# Editing a minibinder against dihydrofolate reductase

The target is dihydrofolate reductase from the Parcubacteria group.

Target sequence: MNFSIIAAMGANNEIGKNGIMPWDIKADLKHFAQVTIGQKNNAVIMGRKTWESIPEQFRPLKNRLNAVLSRRTDFKAPDEVLHYESLTQVLKELANKNLDEIFIIGGGSLYHEAIRRAECQKIYLTEVQGHFLADTYFPPIPPEFKKTGETNLWSEGQYNFKFIIYEKNG

Starting binder: MDLAEYMRRFISMGPDVDSERLRELYDEVSRYIRENADSLSPEEARQAKSFRSKLEMFLELLADDGGSSSDSDILSDYVLMFFSIQ

The predicted pose of the binder on its target:
């Protein structure tokens, strides 16, 4: 089962500082929802720490099948949320679900693992201009990915950014 | 306390987040920004103010109770604005 990554990063691949995104761009949040919901039957895959960081009243993410990767035996999630121990397991099981698109939404270790997988065919990337203090970074995009879509520059407050699509040209 | 410690405190609230704790954090971050205005680099100041803006937005979302289905869809996604990666 092929999947997409969706992420936002600064000019030097910055994605987070102390577990928190360095910017507050409402247009990027709308973009995330529009892409991952898509008026389709989609799933989102996230790591355990990302899941546990979301307060209970705000999870699962609505209108998308949520899957959480964790090897913890004491992990508990609502019945409508899927739990698997590995990316290999979740991709195998989701292949049976008649899904339109599967998105890896983070965290950082999951991005680094996922981008190297053959099943990673597409990256939705918000590129935020500027330098940001960060301790977590998006992995280098492998050379087999090519930019296939790019918006004009958007502005919101002090932030300038583009929405970009990379795809493998196999 | 520095900005990193305020951010870690927010992350540690997780399932226990509520308006009272969030308001306390908002006030402490506001004071931090004000008291350190002359010593913060431009990047530090911008990211501190961004963090405060996220706390303010979160307080507003909690006050709305998140009752409508339209608000519920958007509300869940707003939370991702705070949790890039753990």
């Amino acid at each position: 089962m092929n999947f997409s990554i969706i992420a936002a990063m600064g000019a030097n691949n910055e994605i987070g500082k102390n577990g928190i995104m360095p910017w507050d761009i409402k247009a990027d949040l709308k973009h995330f929802a529009q892409v991952t919901i898509g008026q389709k039957n989609n799933a989102v895959i996230m790591g355990r720490k990302t899941w546990e960081s979301i307060p209970e009243q705000f999870r699962p993410l609505k209108n998308r099948l949520n899957a959480v990767l964790s090897r913890r035996t004491d992990f508990k999630a609502p019945d409508e949320v899927l739990h698997y121990e590995s990316l290999t397991q979740v991709l195998k099981e989701l292949a049976n679900k008649n899904l339109d698109e599967i998105f890896i939404i983070g965290g950082g270790s999951l991005y680094h693992e996922a981008i190297r997988r053959a099943e990673c065919q597409k990256i939705y990337l918000t590129e935020v201009q500027g330098h940001f203090l960060a301790d977590t970074y998006f992995p280098p995009i492998p050379p087999e990915f090519k930019k296939t879509g790019e918006t004009n520059l958007w502005s919101e407050g002090q932030y300038n950014f583009k929405f970009i699509i990379y795809e493998k040209n196999g | 306390m520095d900005l990193a410690e305020y951010m870690r405190r927010f992350i540690s609230m997780g399932p226990d987040v509520d308006s009272e704790r969030l308001r306390e954090l908002y006030d402490e971050v506001s004071r931090y920004i004000r008291e350190n205005a002359d010593s913060l680099s431009p990047e530090e100041a911008r990211q501190a103010k961004s963090f405060r803006s996220k706390l303010e937005m979160f307080l507003e979302l909690l006050a709305d109770d998140g009752g409508s289905s339209s608000d519920s869809d958007i509300l869940s996604d707003y939370v991702l604005m705070f949790f890039s990666i753990q």

All structures and binding effects described here are computed predictions, not measurements.

## Y78F/L80R

What does Y78F/L80R, in the binder's fourth helix, do to the starting design?

Computed binding goes down. Phe78 still touches target Leu29, and Arg80 replaces leucine against target Phe32. The arginine finds no salt-bridge partner, so placing its charge in a nonpolar spot may be the cost.

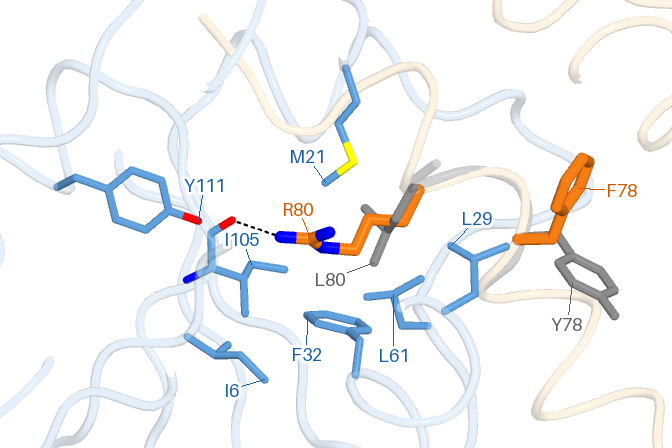
Y78F/L80R near target Leu29 and Phe32, with old side chains gray, new ones orange and target residues blue. Each close-up shows one of several predicted models, with close polar atoms joined by dashes; the description keeps to bonds found in a majority of the models.

## A4H/S50P/V79G/Q86G

How does A4H/S50P/V79G/Q86G compare with the start?

By the model, it is far less likely to bind, and no reliable pose emerges. Binder Ser50 originally hydrogen-bonds to target Asp24, while Val79 rests on target Ile54 and Phe58. Proline and glycine could remove those contacts and destabilize their helices, though no edit is isolated.

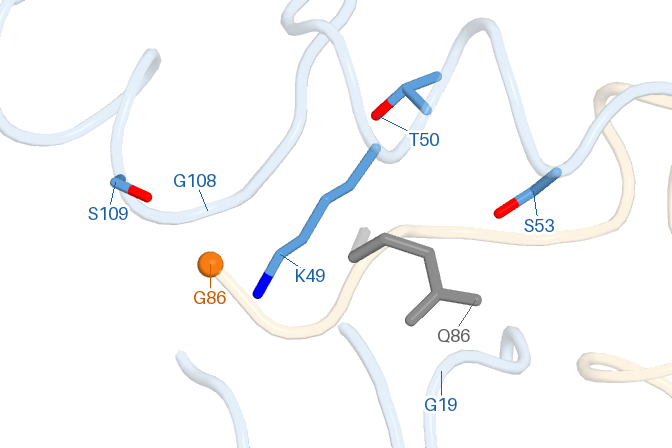
Q86G near target Lys49, with the variant laid onto the earlier pose.

## M7Q/Y78F/F83Q/I85R

Does M7Q/Y78F/F83Q/I85R help or hurt?

Computed binding drops steeply. In the binder's tail, Gln83 keeps target Ser53 but loses Pro55, and Arg85 leaves target Ile15 and Thr136 for Gly106 through Gly108. Lost nonpolar packing may outweigh gains such as Gln7's hydrogen bond to target Asn18.

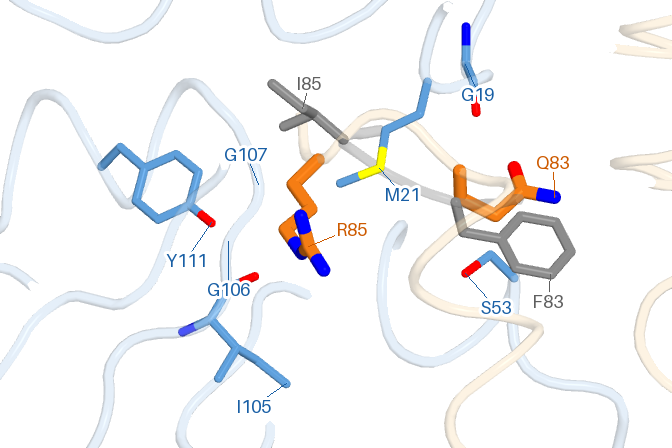
F83Q/I85R near target Ser53, Gly106 and Gly107.

## L80R/I85R

What happens with two arginines, L80R/I85R?

The model rates this variant less likely to bind. Arg80 forms a salt bridge with target Asp28, while Arg85 trades isoleucine's packing on target Ile15 and Thr136 for a hydrogen bond to Tyr111. These polar contacts may not repay the cost of taking charged groups out of water.

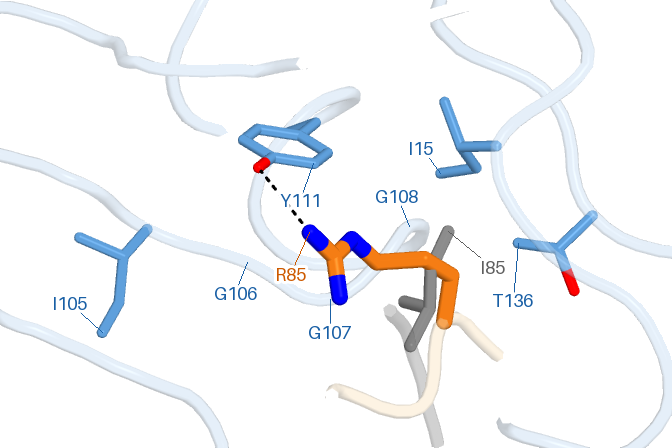
I85R near target Ile15, Tyr111 and Thr136.

## D77N/L80A/I85V

Which way does D77N/L80A/I85V move the prediction?

Computed binding falls. Binder Asp77's salt bridge to target Arg64 becomes a hydrogen bond, and Ala80 touches target Leu61 instead of Phe32. Val85 retains target Ile15. Weaker charge pairing and a less filled pocket are plausible causes.

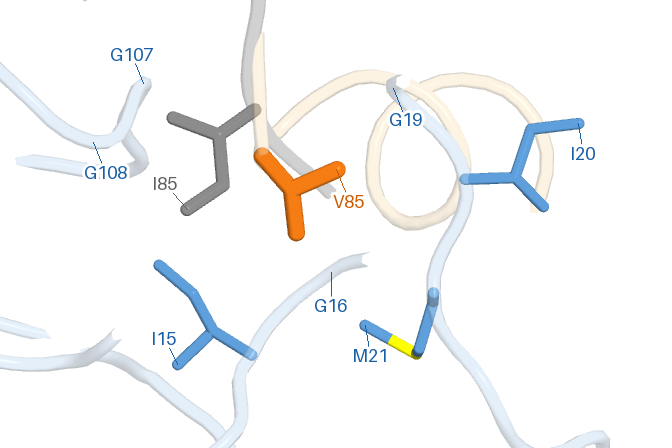
I85V near target Ile15, Gly16, Gly19 and Ile20.

## L80R/S84G

How does L80R/S84G fare?

It is less likely to bind, by the model. Arg80 lies against target Phe32 without a salt bridge, and Gly84 loses serine's hydrogen bond to the backbone of target Met21. Either change could be responsible.

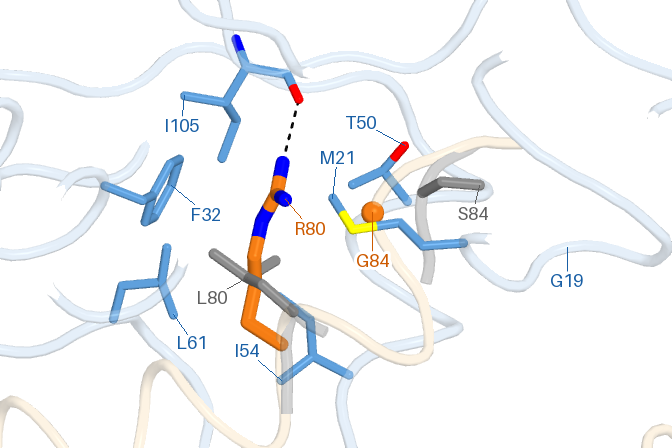
L80R/S84G near target Met21, Phe32 and Thr50.

## M7F/R8Q/Q47L/K54F

What follows from M7F/R8Q/Q47L/K54F, in the binder's first and third helices?

Computed binding goes down sharply, leaving the binder's placement uncertain. In the start, Gln47 hydrogen-bonds to the target backbone at Leu133, and Lys54 does so at Met21 and Trp23. Nonpolar side chains cannot make those bonds, which may contribute.

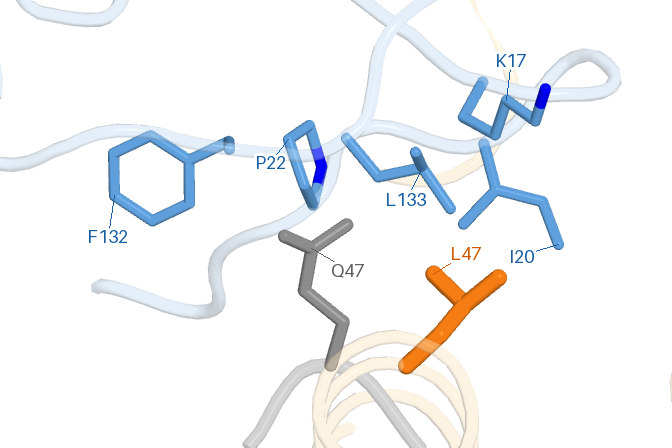
Q47L near target Pro22, Phe132 and Leu133.

## D77A/L80R

Is D77A/L80R more or less likely to bind?

Much less likely, according to the model, which settles on no dependable pose. Ala77 cannot keep aspartate's salt bridge to target Arg64. Since the earlier L80R variants suffer less, losing this acid probably matters.

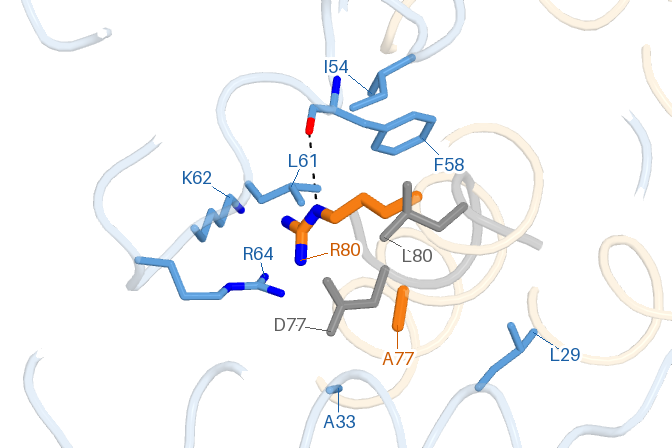
D77A/L80R near target Leu29, Ala33 and Arg64.

## I11Y/S53N/V79F/F83H

What is the effect of I11Y/S53N/V79F/F83H?

Computed binding falls a long way, and the complex cannot be modelled reliably. Binder Ile11 originally sits on target Gly19 and Ile20, and Val79 on target Ile54 and Phe58. Aromatic rings might crowd these sites, but there are no new contacts to confirm it.

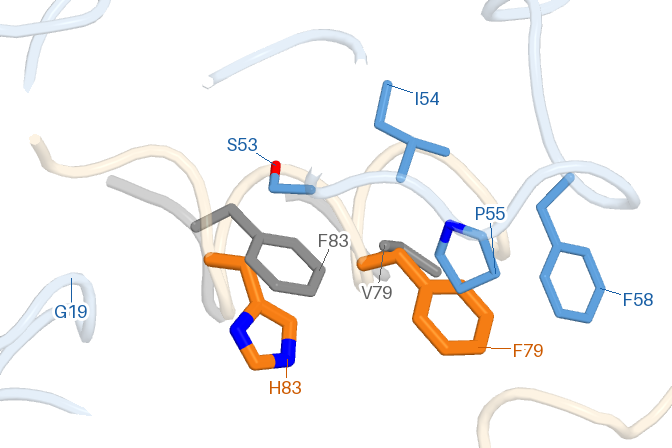
V79F/F83H near target Ile54, Pro55 and Phe58.

## K54Q/L80R

How does K54Q/L80R measure up against the start?

Computed binding goes up, making this the best design so far. In the third helix, Gln54 keeps the hydrogen bonds to the backbone of target Met21 and Trp23 without lysine's charge. Arg80 pairs with target Asp28 and lies along Met21, Leu29 and Phe32.

That salt bridge also appears in L80R/I85R, so it does not guarantee a gain. Perhaps the site accepts arginine more readily once the lysine's positive charge is gone. Both edits carry forward.

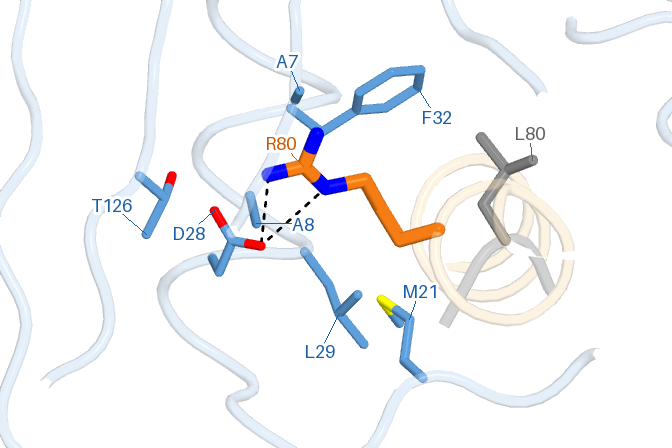
L80R near target Met21, Asp28, Leu29 and Phe32.

## E43A/Q54M

What does E43A/Q54M do to the best design so far?

The model finds it far less likely to bind and gives no trustworthy pose. Met54 cannot reproduce glutamine's hydrogen bonds to target Met21 and Trp23, and Ala43 offers less surface to target Leu133. Together with the K54F variant, this suggests that position 54 needs a hydrogen-bonding side chain.

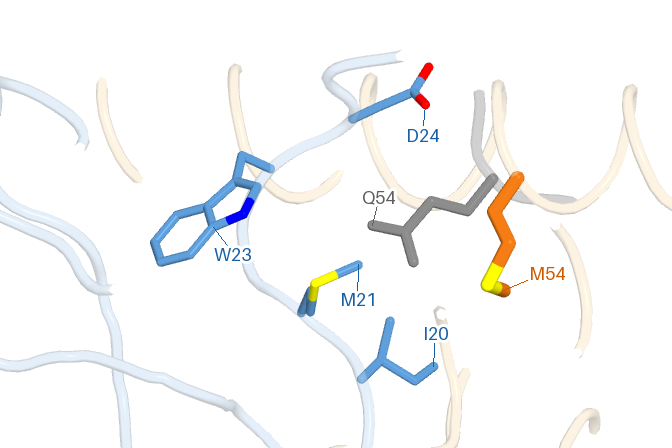
Q54M near target Met21 and Trp23.

## G14I/Q47L/F83Q

Where does G14I/Q47L/F83Q take computed binding?

It goes up, and all three edits are kept. Ile14, in the first helix, covers target Ser53, Ile54 and Pro55, which glycine hardly reaches. Leu47 gives up a hydrogen bond but rests against target Lys17, Pro22 and Leu133.

Phe83, which by now sits on target Phe32, Thr50 and Ile105, becomes a glutamine that hydrogen-bonds to target Tyr111 and the backbone of Ala8, Ile15 and Gly108. An amide, both donor and acceptor, seems suited to that polar lining. Q47L and F83Q each appear in an earlier losing variant, so their value may depend on the accompanying edits.

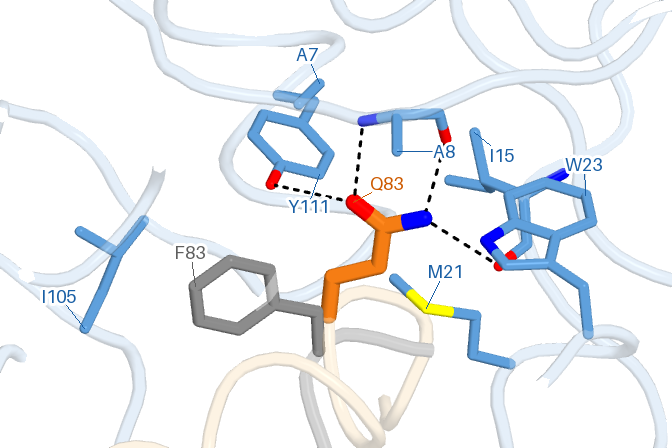
F83Q near target Ala8, Ile15 and Tyr111.

## M57T/I74L/S76D/S84G

Does M57T/I74L/S76D/S84G help or hurt?

By the model, it is more likely to bind, and it becomes the best design so far. In the fourth helix, Asp76 keeps serine's contact with target Phe58 and adds salt bridges to Lys62 and Arg64. Leu74 reaches target Leu29 and Lys30, where isoleucine has no lasting contact. Thr57 adds a hydrogen bond to target Asp24, while Gly84 largely lets go of target Ile15 and Thr136. Matching an acid to the basic patch probably helps, but the credit cannot be divided.

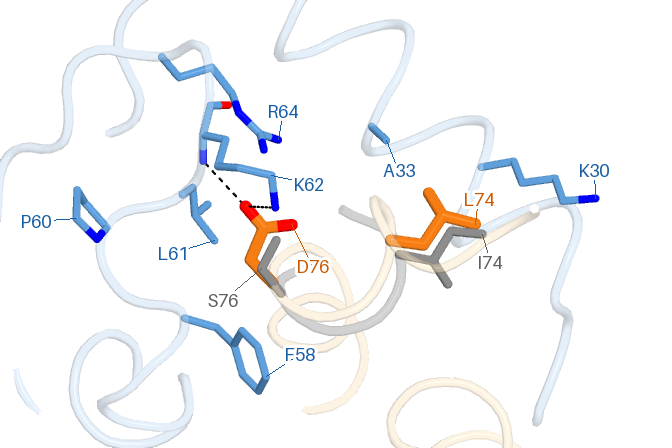
I74L/S76D near target Lys30, Lys62 and Arg64.

## R80M/Q83F

What happens when R80M/Q83F makes two polar binder residues nonpolar?

Computed binding plunges. Met80 retains only target Phe32, losing the salt bridge to Asp28 and hydrogen bonds to Ala7 and Thr126. Phe83 abandons glutamine's backbone partners and touches target Ile54 instead. Nonpolar bulk apparently cannot replace this polar network.

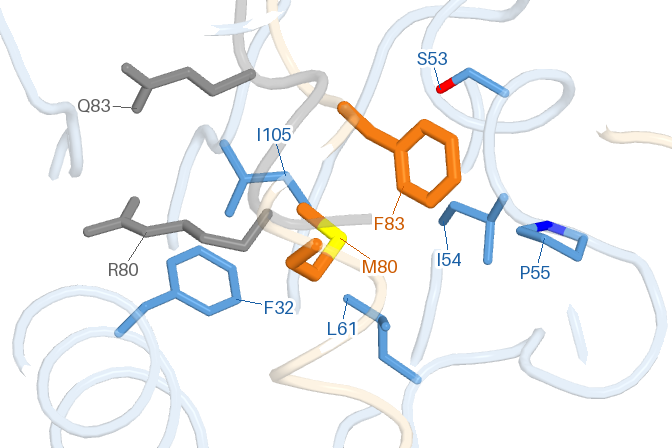
R80M/Q83F near target Phe32 and Ile54, with the old binder laid onto the new pose.

## T57H/D77S/F82A/Q83F

How does T57H/D77S/F82A/Q83F compare with the best design so far?

It is much less likely to bind, by the model. His57 loses the hydrogen bond to target Asp24, and Ser77 the salt bridge to target Arg64. Ala82 gives up most of the packing on target Ile20 and Ser53, and Phe83 again forfeits glutamine's hydrogen bonds. Any of these losses could contribute.

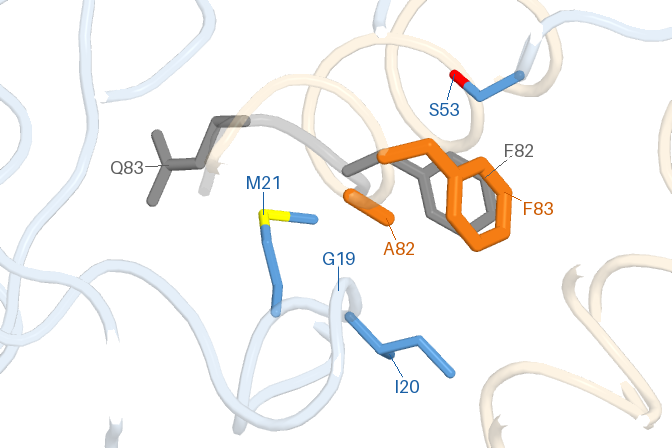
F82A/Q83F near target Ile20 and Ser53, with the old binder laid onto the new pose.

## What this target wants from a binder

The best design overall carries G14I/Q47L/K54Q/M57T/I74L/S76D/L80R/F83Q/S84G. Its computed binding is far above the start's, and its interface is predicted with confidence.

Final binder: MDLAEYMRRFISMIPDVDSERLRELYDEVSRYIRENADSLSPEEARLAKSFRSQLETFLELLADDGGSSSDSDLLDDYVRMFQGIQ

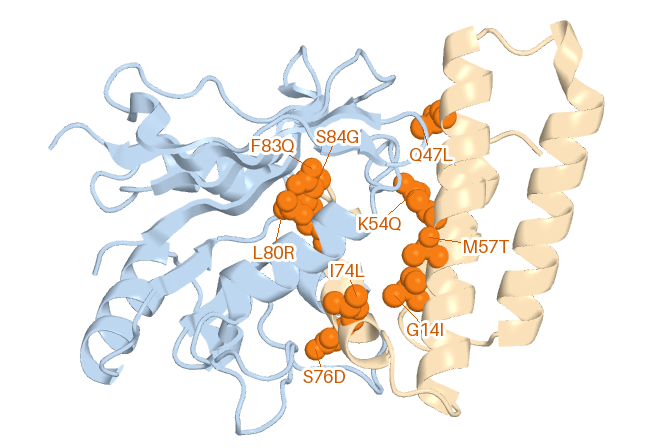
The final complex, with the target pale blue, the binder pale orange and side chains that differ from the start as orange spheres.

The predictions favor polar side chains with specific partners. Binder Arg80 pairs with target Asp28, while the amides of binder Gln54 and Gln83 engage the target backbone at Met21 and Trp23, and at Ala8 and Ile15, respectively. Acids at binder positions 76 and 77 match the basic patch of target Lys62 and Arg64.

Around these, the model favors nonpolar packing: Ile14 on target Pro55, Leu47 on target Pro22 and Leu133, Leu74 on target Leu29, Val79 on target Ile54, and Phe82 on target Ile20.

It disfavors variants with a nonpolar residue at binder position 54, no acid at 77, glycine or phenylalanine at 79, or arginine at 85. Because every variant combines edits, these preferences are inferences, and even Arg80 and Gln83 are favored only in some combinations.